# Designing a minibinder against a tRNA-guanine(15) transglycosylase-like protein

The target, a tRNA-guanine(15) transglycosylase-like domain-containing protein from Pseudomonadota, possibly just one domain of it: MDMFDCVMPTRNARNGHLFTSEGTVKIRNAKHRFDTRPLDEECDCHTCKSFSRGYLHHLDRCNEMLGSMLNTIHNLRYYQRVMADLRAAIEAGTLTTFVEGFYARRGLPVPPLSQP

The starting binder, 93 residues long: DPFDFLSELESAVESDKASAVVEFLRAIERSEKSFYPIFKKADDEELLDEFLDDFASIYDELGSIAGLARNHDEEDLDLFFEFMKFLAREFSQ

Modelled complex:
């Protein structure tokens, strides 16, 4: 089985863990309650175009299925964007630059190249 | 029933990507049993096409990446696999 087939961001979405260009947002956190920003300013999914973090926080706190659906739309678009950007970086020969930029925007170090 | 829903979706969607999307979703459902209610809600909100388009795009991108990986330098392959491991870890949290 291909490693891509086993893990999708849909479970995280149902749990209110939303991936963004700047890192993971846990939408249940009270700091989002009155936040009028979208999840991700760079995302063009229905959720980011139409709803604020504060609204998504409310839906999650109320355990609304609409919230789970909107979160899933976003996380799926995020995965699609990462895959498309990854493919483009491979084609352009800029994979190292892409990976370093990806981690840097999220405040993470680039992982070691060798794995046990 | 999630399997009944997928069968209905496959028969109702006439694009050449329909069966690939359904096959991909069946693989996900084996690991994520609550996926059907989200599809039903998306259909109720008239956003199912956005879901299907994104799934189809992901499937196409993964296929393209697999093809490119077969033709890449070993150094690029190592970086690629480490990045994919990172994503898998992030999505499992």
């Amino acid at each position: 089985m291909d490693m891509f087939d086993c893990v999708m961001p849909t479970r995280n979405a149902r749990n209110g863990h939303l991936f963004t260009s700047e890192g993971t947002v846990k939408i249940r956190n009270a700091k989002h309650r009155f936040d009028t920003r979208p999840l991700d300013e760079e995302c063009d999914c229905h959720t980011c175009k139409s709803f604020s973090r504060g609204y998504l926080h409310h839906l999650d706190r109320c355990n609304e299925m609409l919230g789970s659906m909107l979160n899933t739309i976003h996380n799926l678009r995020y995965y699609q964007r990462v895959m498309a950007d990854l493919r483009a970086a491979i084609e352009a020969g800029t994979l190292t630059t892409f990976v370093e930029g990806f981690y840097a925007r999220r405040g993470l170090p680039v992982p070691p190249l060798s794995q046990p | 029933d999630p399997f009944d829903f997928l069968s209905e979706l496959e028969s109702a969607v006439e694009s050449d990507k329909a069966s690939a999307v359904v096959e991909f979703l069946r693989a996900i459902e084996r690991s994520e049993k609550s996926f059907y209610p989200i599809f039903k809600k998306a259909d109720d909100e008239e956003l199912l096409d956005e879901f299907l388009d994104d799934f189809a795009s992901i499937y196409d991108e993964l296929g393209s990446i697999a093809g490119l990986a077969r033709n890449h330098d070993e150094e690029d392959l190592d970086l690629f696999f480490e990045f994919m491991k990172f994503l898998a870890r992030e999505f499992s949290q």

The site is mostly helical. The target's Met69, Ile73, Leu76, Tyr79, Met83, Leu86 and Ile90 form a long nonpolar strip, bordered by Arg77, Gln80 and Arg87. Further surface comes from Met8, Pro9 and Phe19, and from the stretch between Leu95 and Ser114. The binder meets the site with helices 2, 3 and 4.

All structures and binding effects here come from computation, not from experiment. Each step makes one replacement in the current lead, the best design up to that point.

## Step 1: Q93R

Q93R, at the binder's C-terminus, is predicted to diminish binding. Gln93 only grazes the target's Asn12 and His17, whereas Arg93 forms a backbone hydrogen bond with His17. The binder's Phe86 also reaches the target's Arg106. These added contacts do not explain the decline, and the starting design remains the lead.

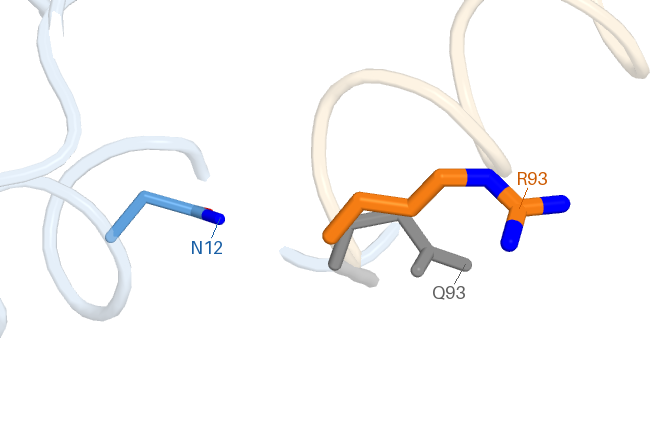
Q93R near the target's Asn12, with the old side chain in gray, the new one in orange and target residues in blue. The close-ups each come from a single predicted structure, whose polar contacts are dashed; the text follows the consensus of the predictions, so the two can differ.

## Step 2: F80W

With F80W in helix 4, computed binding stays about level. Both rings rest against the target's Leu86 and Ile90, so the larger one finds no new partner. Some helix 2 contacts rearrange, and the binder's Glu32 loses its salt bridge to the target's Arg14. The position appears to accept either aromatic, and Phe80 stays.

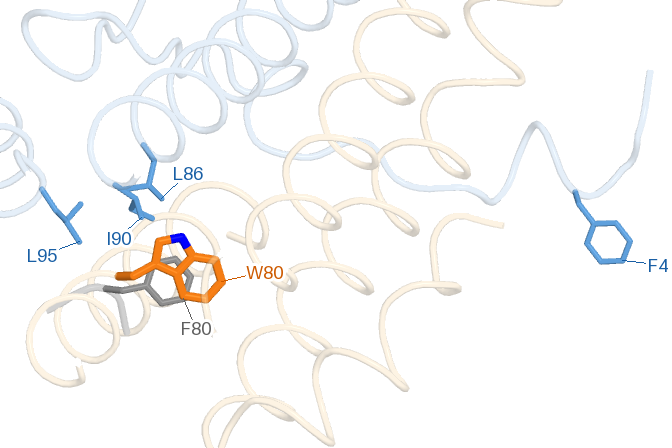
F80W beside the target's Phe4, Leu86, Ile90 and Leu95.

## Step 3: E50L

E50L in helix 3 is predicted to be harmless, though no improvement. Glu50 hydrogen-bonds to the backbone of the target's His46 and forms a salt bridge with Arg77. Leucine can do neither, but it leans against His46, and the pose shifts. New nonpolar contacts, including the binder's Phe39 against the target's Met69 and Thr72, may offset the loss. The lead keeps Glu50.

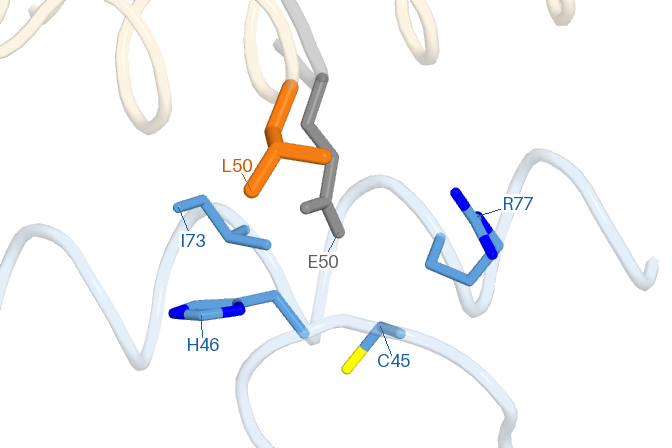
E50L with the target's Cys45, His46, Ile73 and Arg77.

## Step 4: I58T

Computed binding goes down sharply with I58T. Ile58, in helix 3, sits among the target's Leu76, Tyr79 and Gln80, and with threonine no reliable bound arrangement emerges. Threonine keeps the branched shape but is smaller and carries a hydroxyl, so it probably fills this largely nonpolar spot poorly. The replacement is dropped.

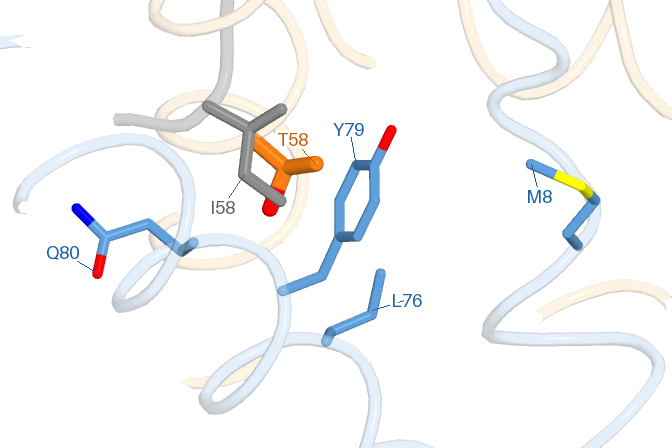
I58T among the target's Met8, Leu76, Tyr79 and Gln80.

## Step 5: D54F

D54F is predicted to be very harmful. Asp54, a turn earlier in helix 3, touches the target's Leu76 and Arg77 and pairs with the arginine's charge. Phenylalanine removes that charge and adds bulk. Either could matter, but the modelled complex is too uncertain to tell them apart. Asp54 stays.

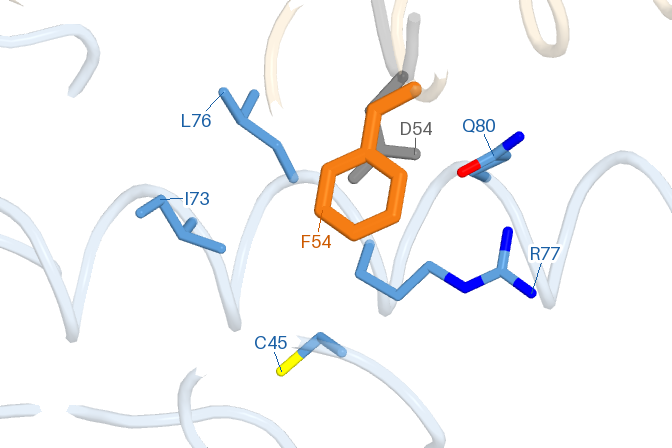
D54F with the target's Cys45, Ile73, Leu76, Arg77 and Gln80.

## Step 6: L62W

L62W in helix 3 is predicted to diminish binding. Leu62 contacts the target's Phe4 and Met83. Tryptophan keeps Met83 but exchanges Phe4 for Met3 and Val7. The big ring may fit less comfortably despite its reach, although the contacts do not establish this. Leucine is retained.

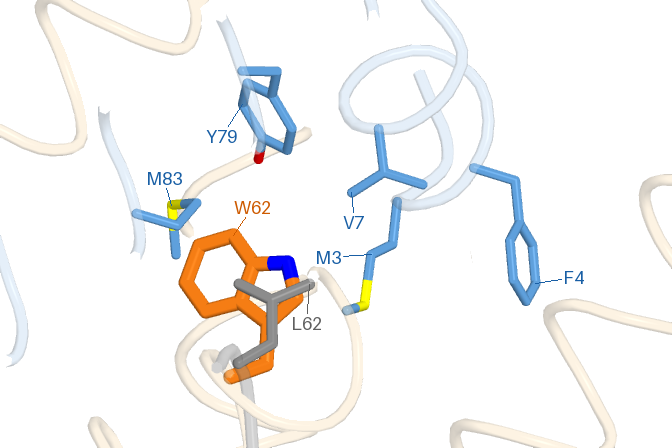
L62W near the target's Met3, Phe4, Val7, Tyr79 and Met83.

## Step 7: D54G

With D54G, computed binding falls steeply. Glycine has no side chain to meet the target's Leu76 or Arg77, and the binder has no dependable placement. Since removing bulk fails as adding it did, the lost salt bridge is a plausible shared cause. Glycine may also weaken the helix. The lead is unchanged.

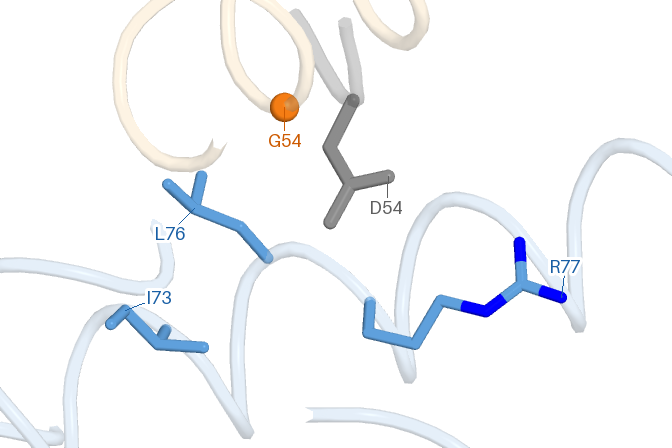
D54G opposite the target's Ile73, Leu76 and Arg77.

## Step 8: S57T

S57T in helix 3 is predicted to diminish binding greatly. Ser57 hydrogen-bonds to the target's Gln80. Threonine still touches Gln80 but loses the bond, and the binder's Asp54 loses its close packing with the target's Leu76 and Arg77. The extra methyl group may misalign the hydroxyl and disturb its neighbors. Ser57 stays.

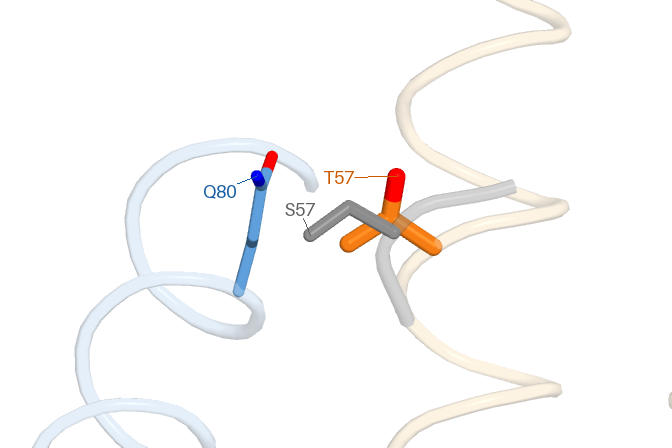
S57T facing the target's Gln80.

## Step 9: L79F

L79F in helix 4 is predicted to boost binding. The binder's Leu79 lies against the target's Leu95, Thr96, Val99 and Leu113, and phenylalanine keeps all but Val99. The pose shifts: the binder's Phe24 moves from the target's Met8 to Tyr79 and Met83, and the binder's Ser31 meets the target's Pro9. The benefit may come from this reseating as much as from the ring itself. This variant becomes the current lead.

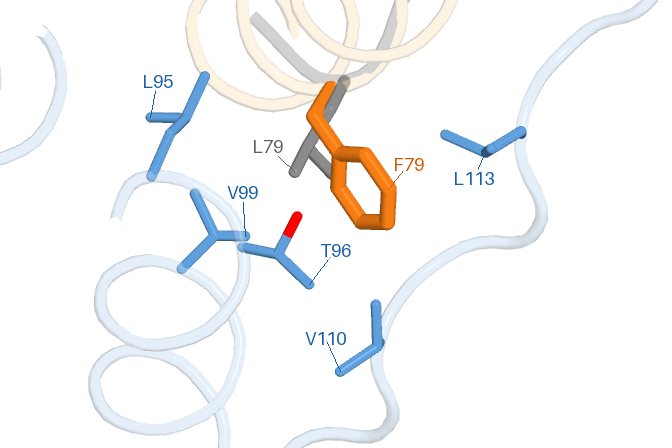
L79F among the target's Leu95, Thr96, Val99, Val110 and Leu113.

## Step 10: E90L

Computed binding goes far down with E90L. In the current lead, Glu90 of helix 4 rests on the target's Phe19 and hydrogen-bonds to Tyr79. Leucine gives up both and touches the target's Phe102 instead, while the pose shifts and helix 2 loses contacts. A polar tip may be needed to locate this end of the binder. Glu90 is kept.

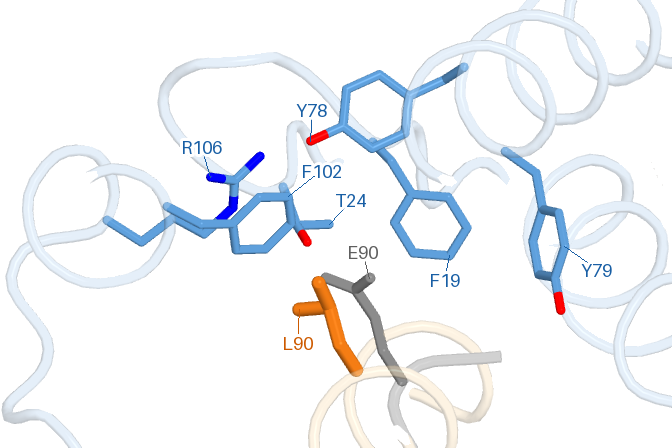
E90L with the target's Phe19, Thr24, Tyr78, Tyr79, Phe102 and Arg106.

## Step 11: D76M

D76M in helix 4 is predicted to be harmful. Asp76 only brushes the target's Leu95 and Thr96, while methionine settles against Leu95. Elsewhere, the binder's Glu90 loses contact with the target's Phe19. That distant loss may outweigh the local gain, but the link is uncertain. The lead stands.

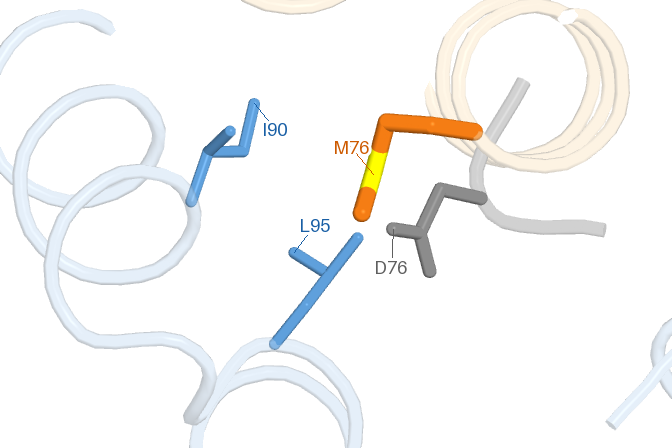
D76M near the target's Ile90 and Leu95, with the old binder laid onto the new pose.

## Step 12: I58V

I58V is predicted to diminish binding severely. Valine, one carbon shorter, still meets the target's Tyr79 and Gln80 but no longer reaches Leu76. The hydrogen bond from the binder's Ser57 to Gln80 also disappears. Together with I58T, this suggests that position 58 needs isoleucine's full reach, and that being nonpolar is not enough. Ile58 stays.

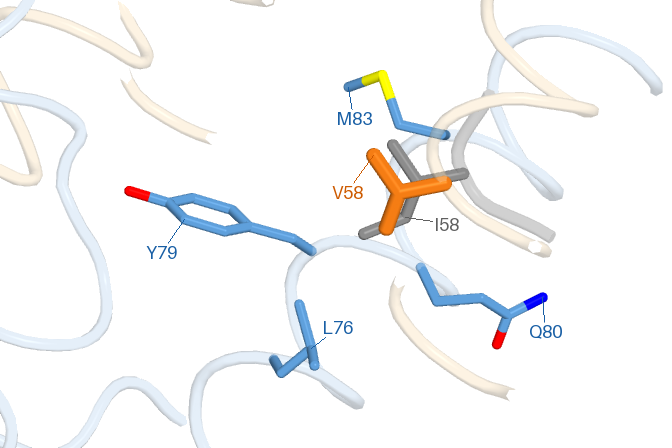
I58V among the target's Leu76, Tyr79, Gln80 and Met83.

## Step 13: K17F

With K17F in helix 2, computed binding goes down. Neither lysine nor phenylalanine makes a lasting contact with the target. Other contacts move: the binder's Ile28 gains the target's Met8, while its Ser31 and Phe91 lose the target's Pro9. Any effect is presumably indirect, and the replacement is not kept.

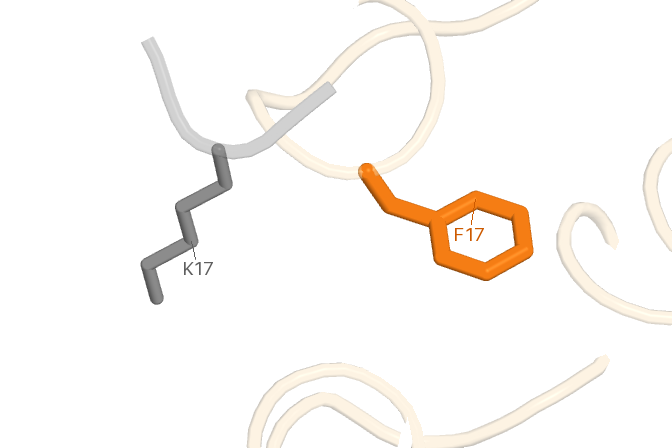
K17F, with the old binder laid onto the new pose and no target residue close enough to draw.

## Step 14: F91I

Computed binding goes up with F91I, near the end of helix 4. Phe91 contacts the target's Pro9 and Tyr79, and isoleucine keeps Tyr79 while trading Pro9 for Met8. The binder's Ile58 now reaches the target's Met83, and its Glu82 hydrogen-bonds to the backbone of the target's Ser114. The smaller side chain may let the helices seat better. The current lead now carries L79F and F91I.

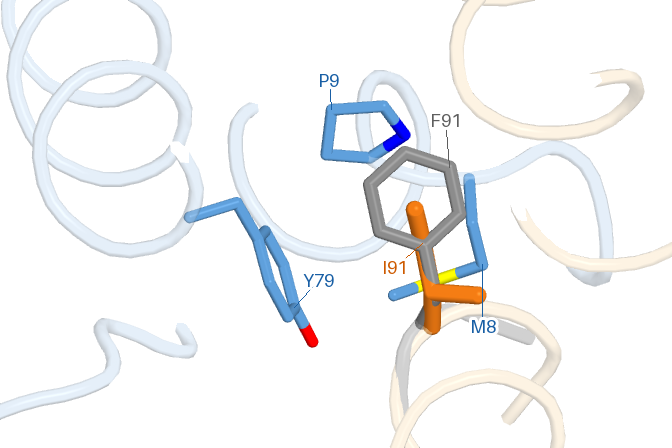
F91I beside the target's Met8, Pro9 and Tyr79.

## Step 15: E90Q

E90Q is predicted to be harmless, leaving binding about the same. Glutamine preserves the contact with the target's Phe19 and the hydrogen bond to Tyr79, and adds a backbone hydrogen bond with Asn12. Read alongside E90L, this suggests that shape and hydrogen bonding matter here more than charge. With no clear gain, the lead keeps Glu90.

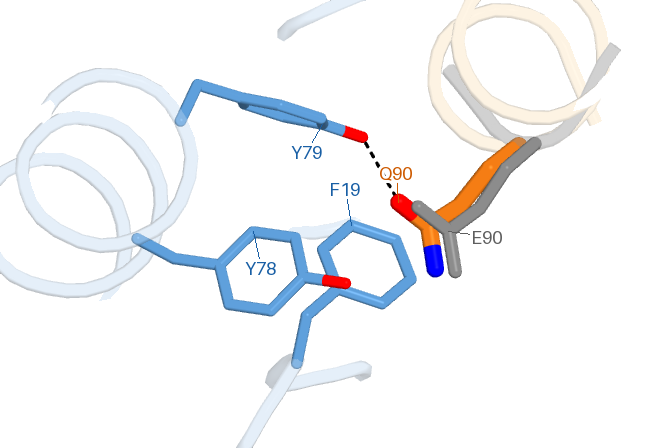
E90Q beside the target's Phe19, Tyr78 and Tyr79.

## Step 16: F39L

Computed binding hardly moves with F39L in helix 2. Phe39 covers the target's Met69, Thr72 and Ile73, whereas leucine only skims Met69 and Ile73. Other binder residues may compensate, as Phe35 gains the target's Met69 and Phe51 gains its Leu76. The ring seems dispensable, but the lead is unchanged.

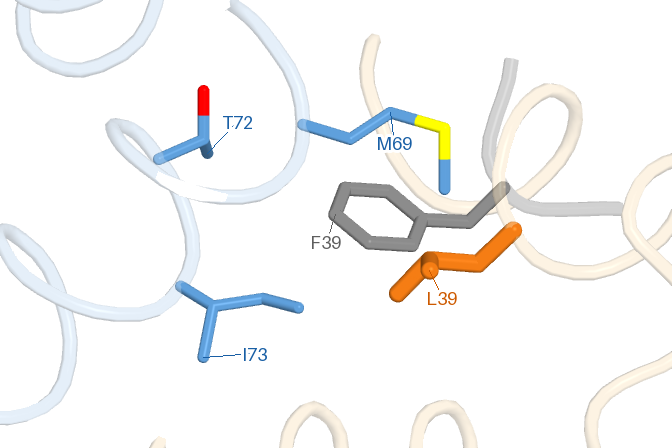
F39L opposite the target's Met69, Thr72 and Ile73.

## Step 17: D54R

D54R is predicted to be harmful. Arginine still touches the target's Leu76 and Arg77, but places a positive charge beside Arg77, which also loses its salt bridge to the binder's Glu50. The drop is smaller than with phenylalanine or glycine, so charge alone cannot explain this position. A new hydrogen bond to the target's Gln80 may soften the loss. Asp54 is retained.

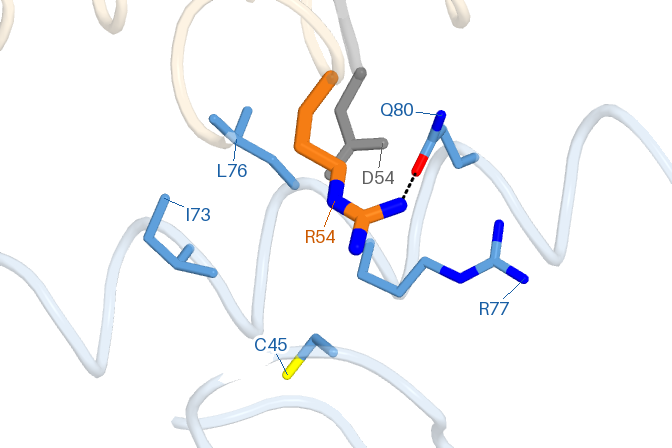
D54R with the target's Cys45, Ile73, Leu76, Arg77 and Gln80.

## Step 18: D78W

D78W in helix 4 is predicted to diminish binding substantially. Asp78 touches the target's Leu113, and tryptophan extends to Pro112 as well. However, the binder's Glu82 loses Leu113, its Phe24 loses the target's Tyr79, and its Ser57 no longer hydrogen-bonds to the target's Gln80. Making room for the ring may unsettle the wider interface. Asp78 stays.

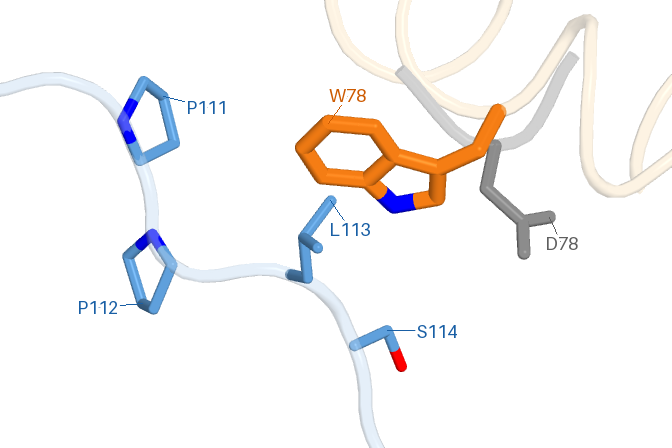
D78W along the target's Pro111, Pro112, Leu113 and Ser114.

## Step 19: E90H

With E90H, computed binding drops steeply. Glu90 contacts the target's Phe19 and Tyr79, but the histidine variant has no trustworthy bound structure to compare. Histidine can hydrogen-bond, yet its shorter, stiffer side chain may not reach Tyr79 as glutamate and glutamine do. The replacement is discarded.

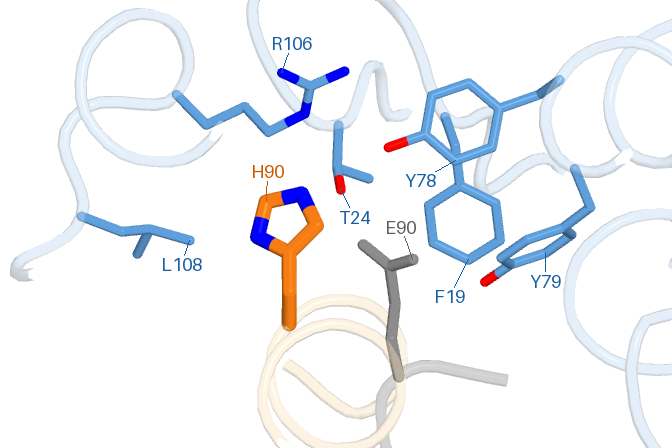
E90H near the target's Phe19, Thr24, Tyr78, Tyr79, Arg106 and Leu108, with the variant laid onto the earlier design's pose.

## The resulting design

The best design overall carries L79F and F91I. It is predicted to bind far better than the start, with a confidently modelled interface.

Its sequence: DPFDFLSELESAVESDKASAVVEFLRAIERSEKSFYPIFKKADDEELLDEFLDDFASIYDELGSIAGLARNHDEEDLDFFFEFMKFLAREISQ

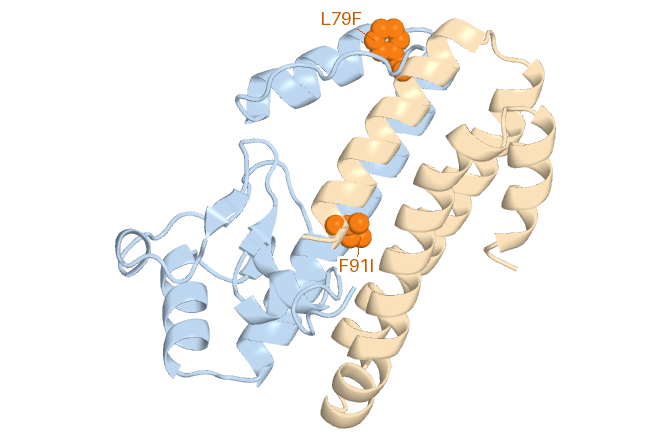
The whole final complex, with the target in pale blue, the binder in pale orange and the side chains that differ from the start as orange spheres.

## What this target wants from a binder

The predictions favor a precisely fitted helix 3. The binder's Asp54 pairs with the target's Arg77, Ser57 hydrogen-bonds to Gln80, and Ile58 fills the space by Leu76 and Tyr79. Every replacement tried at these positions lowers computed binding, even conservative ones. At binder position 62, leucine is favored over tryptophan against the target's Met83.

On helix 4, the predictions favor phenylalanine at 79, against the target's Leu95 and Leu113, and isoleucine at 91, against its Met8 and Tyr79. Binder position 90 is best served by glutamate or glutamine, which both hydrogen-bond to the target's Tyr79, while leucine and histidine fare poorly. The binder's Phe83 and Phe86 also make broad contact around the target's Phe102, though neither is tested here.

Binder positions 39, 50 and 80 are more forgiving, accepting leucine, leucine and tryptophan respectively with little predicted change. The predictions argue against shrinking Ile58, giving up Asp54, or adding large side chains at peripheral positions such as 17, 76, 78 and 93. A new local contact often comes with losses elsewhere, so each replacement needs judging across the whole interface.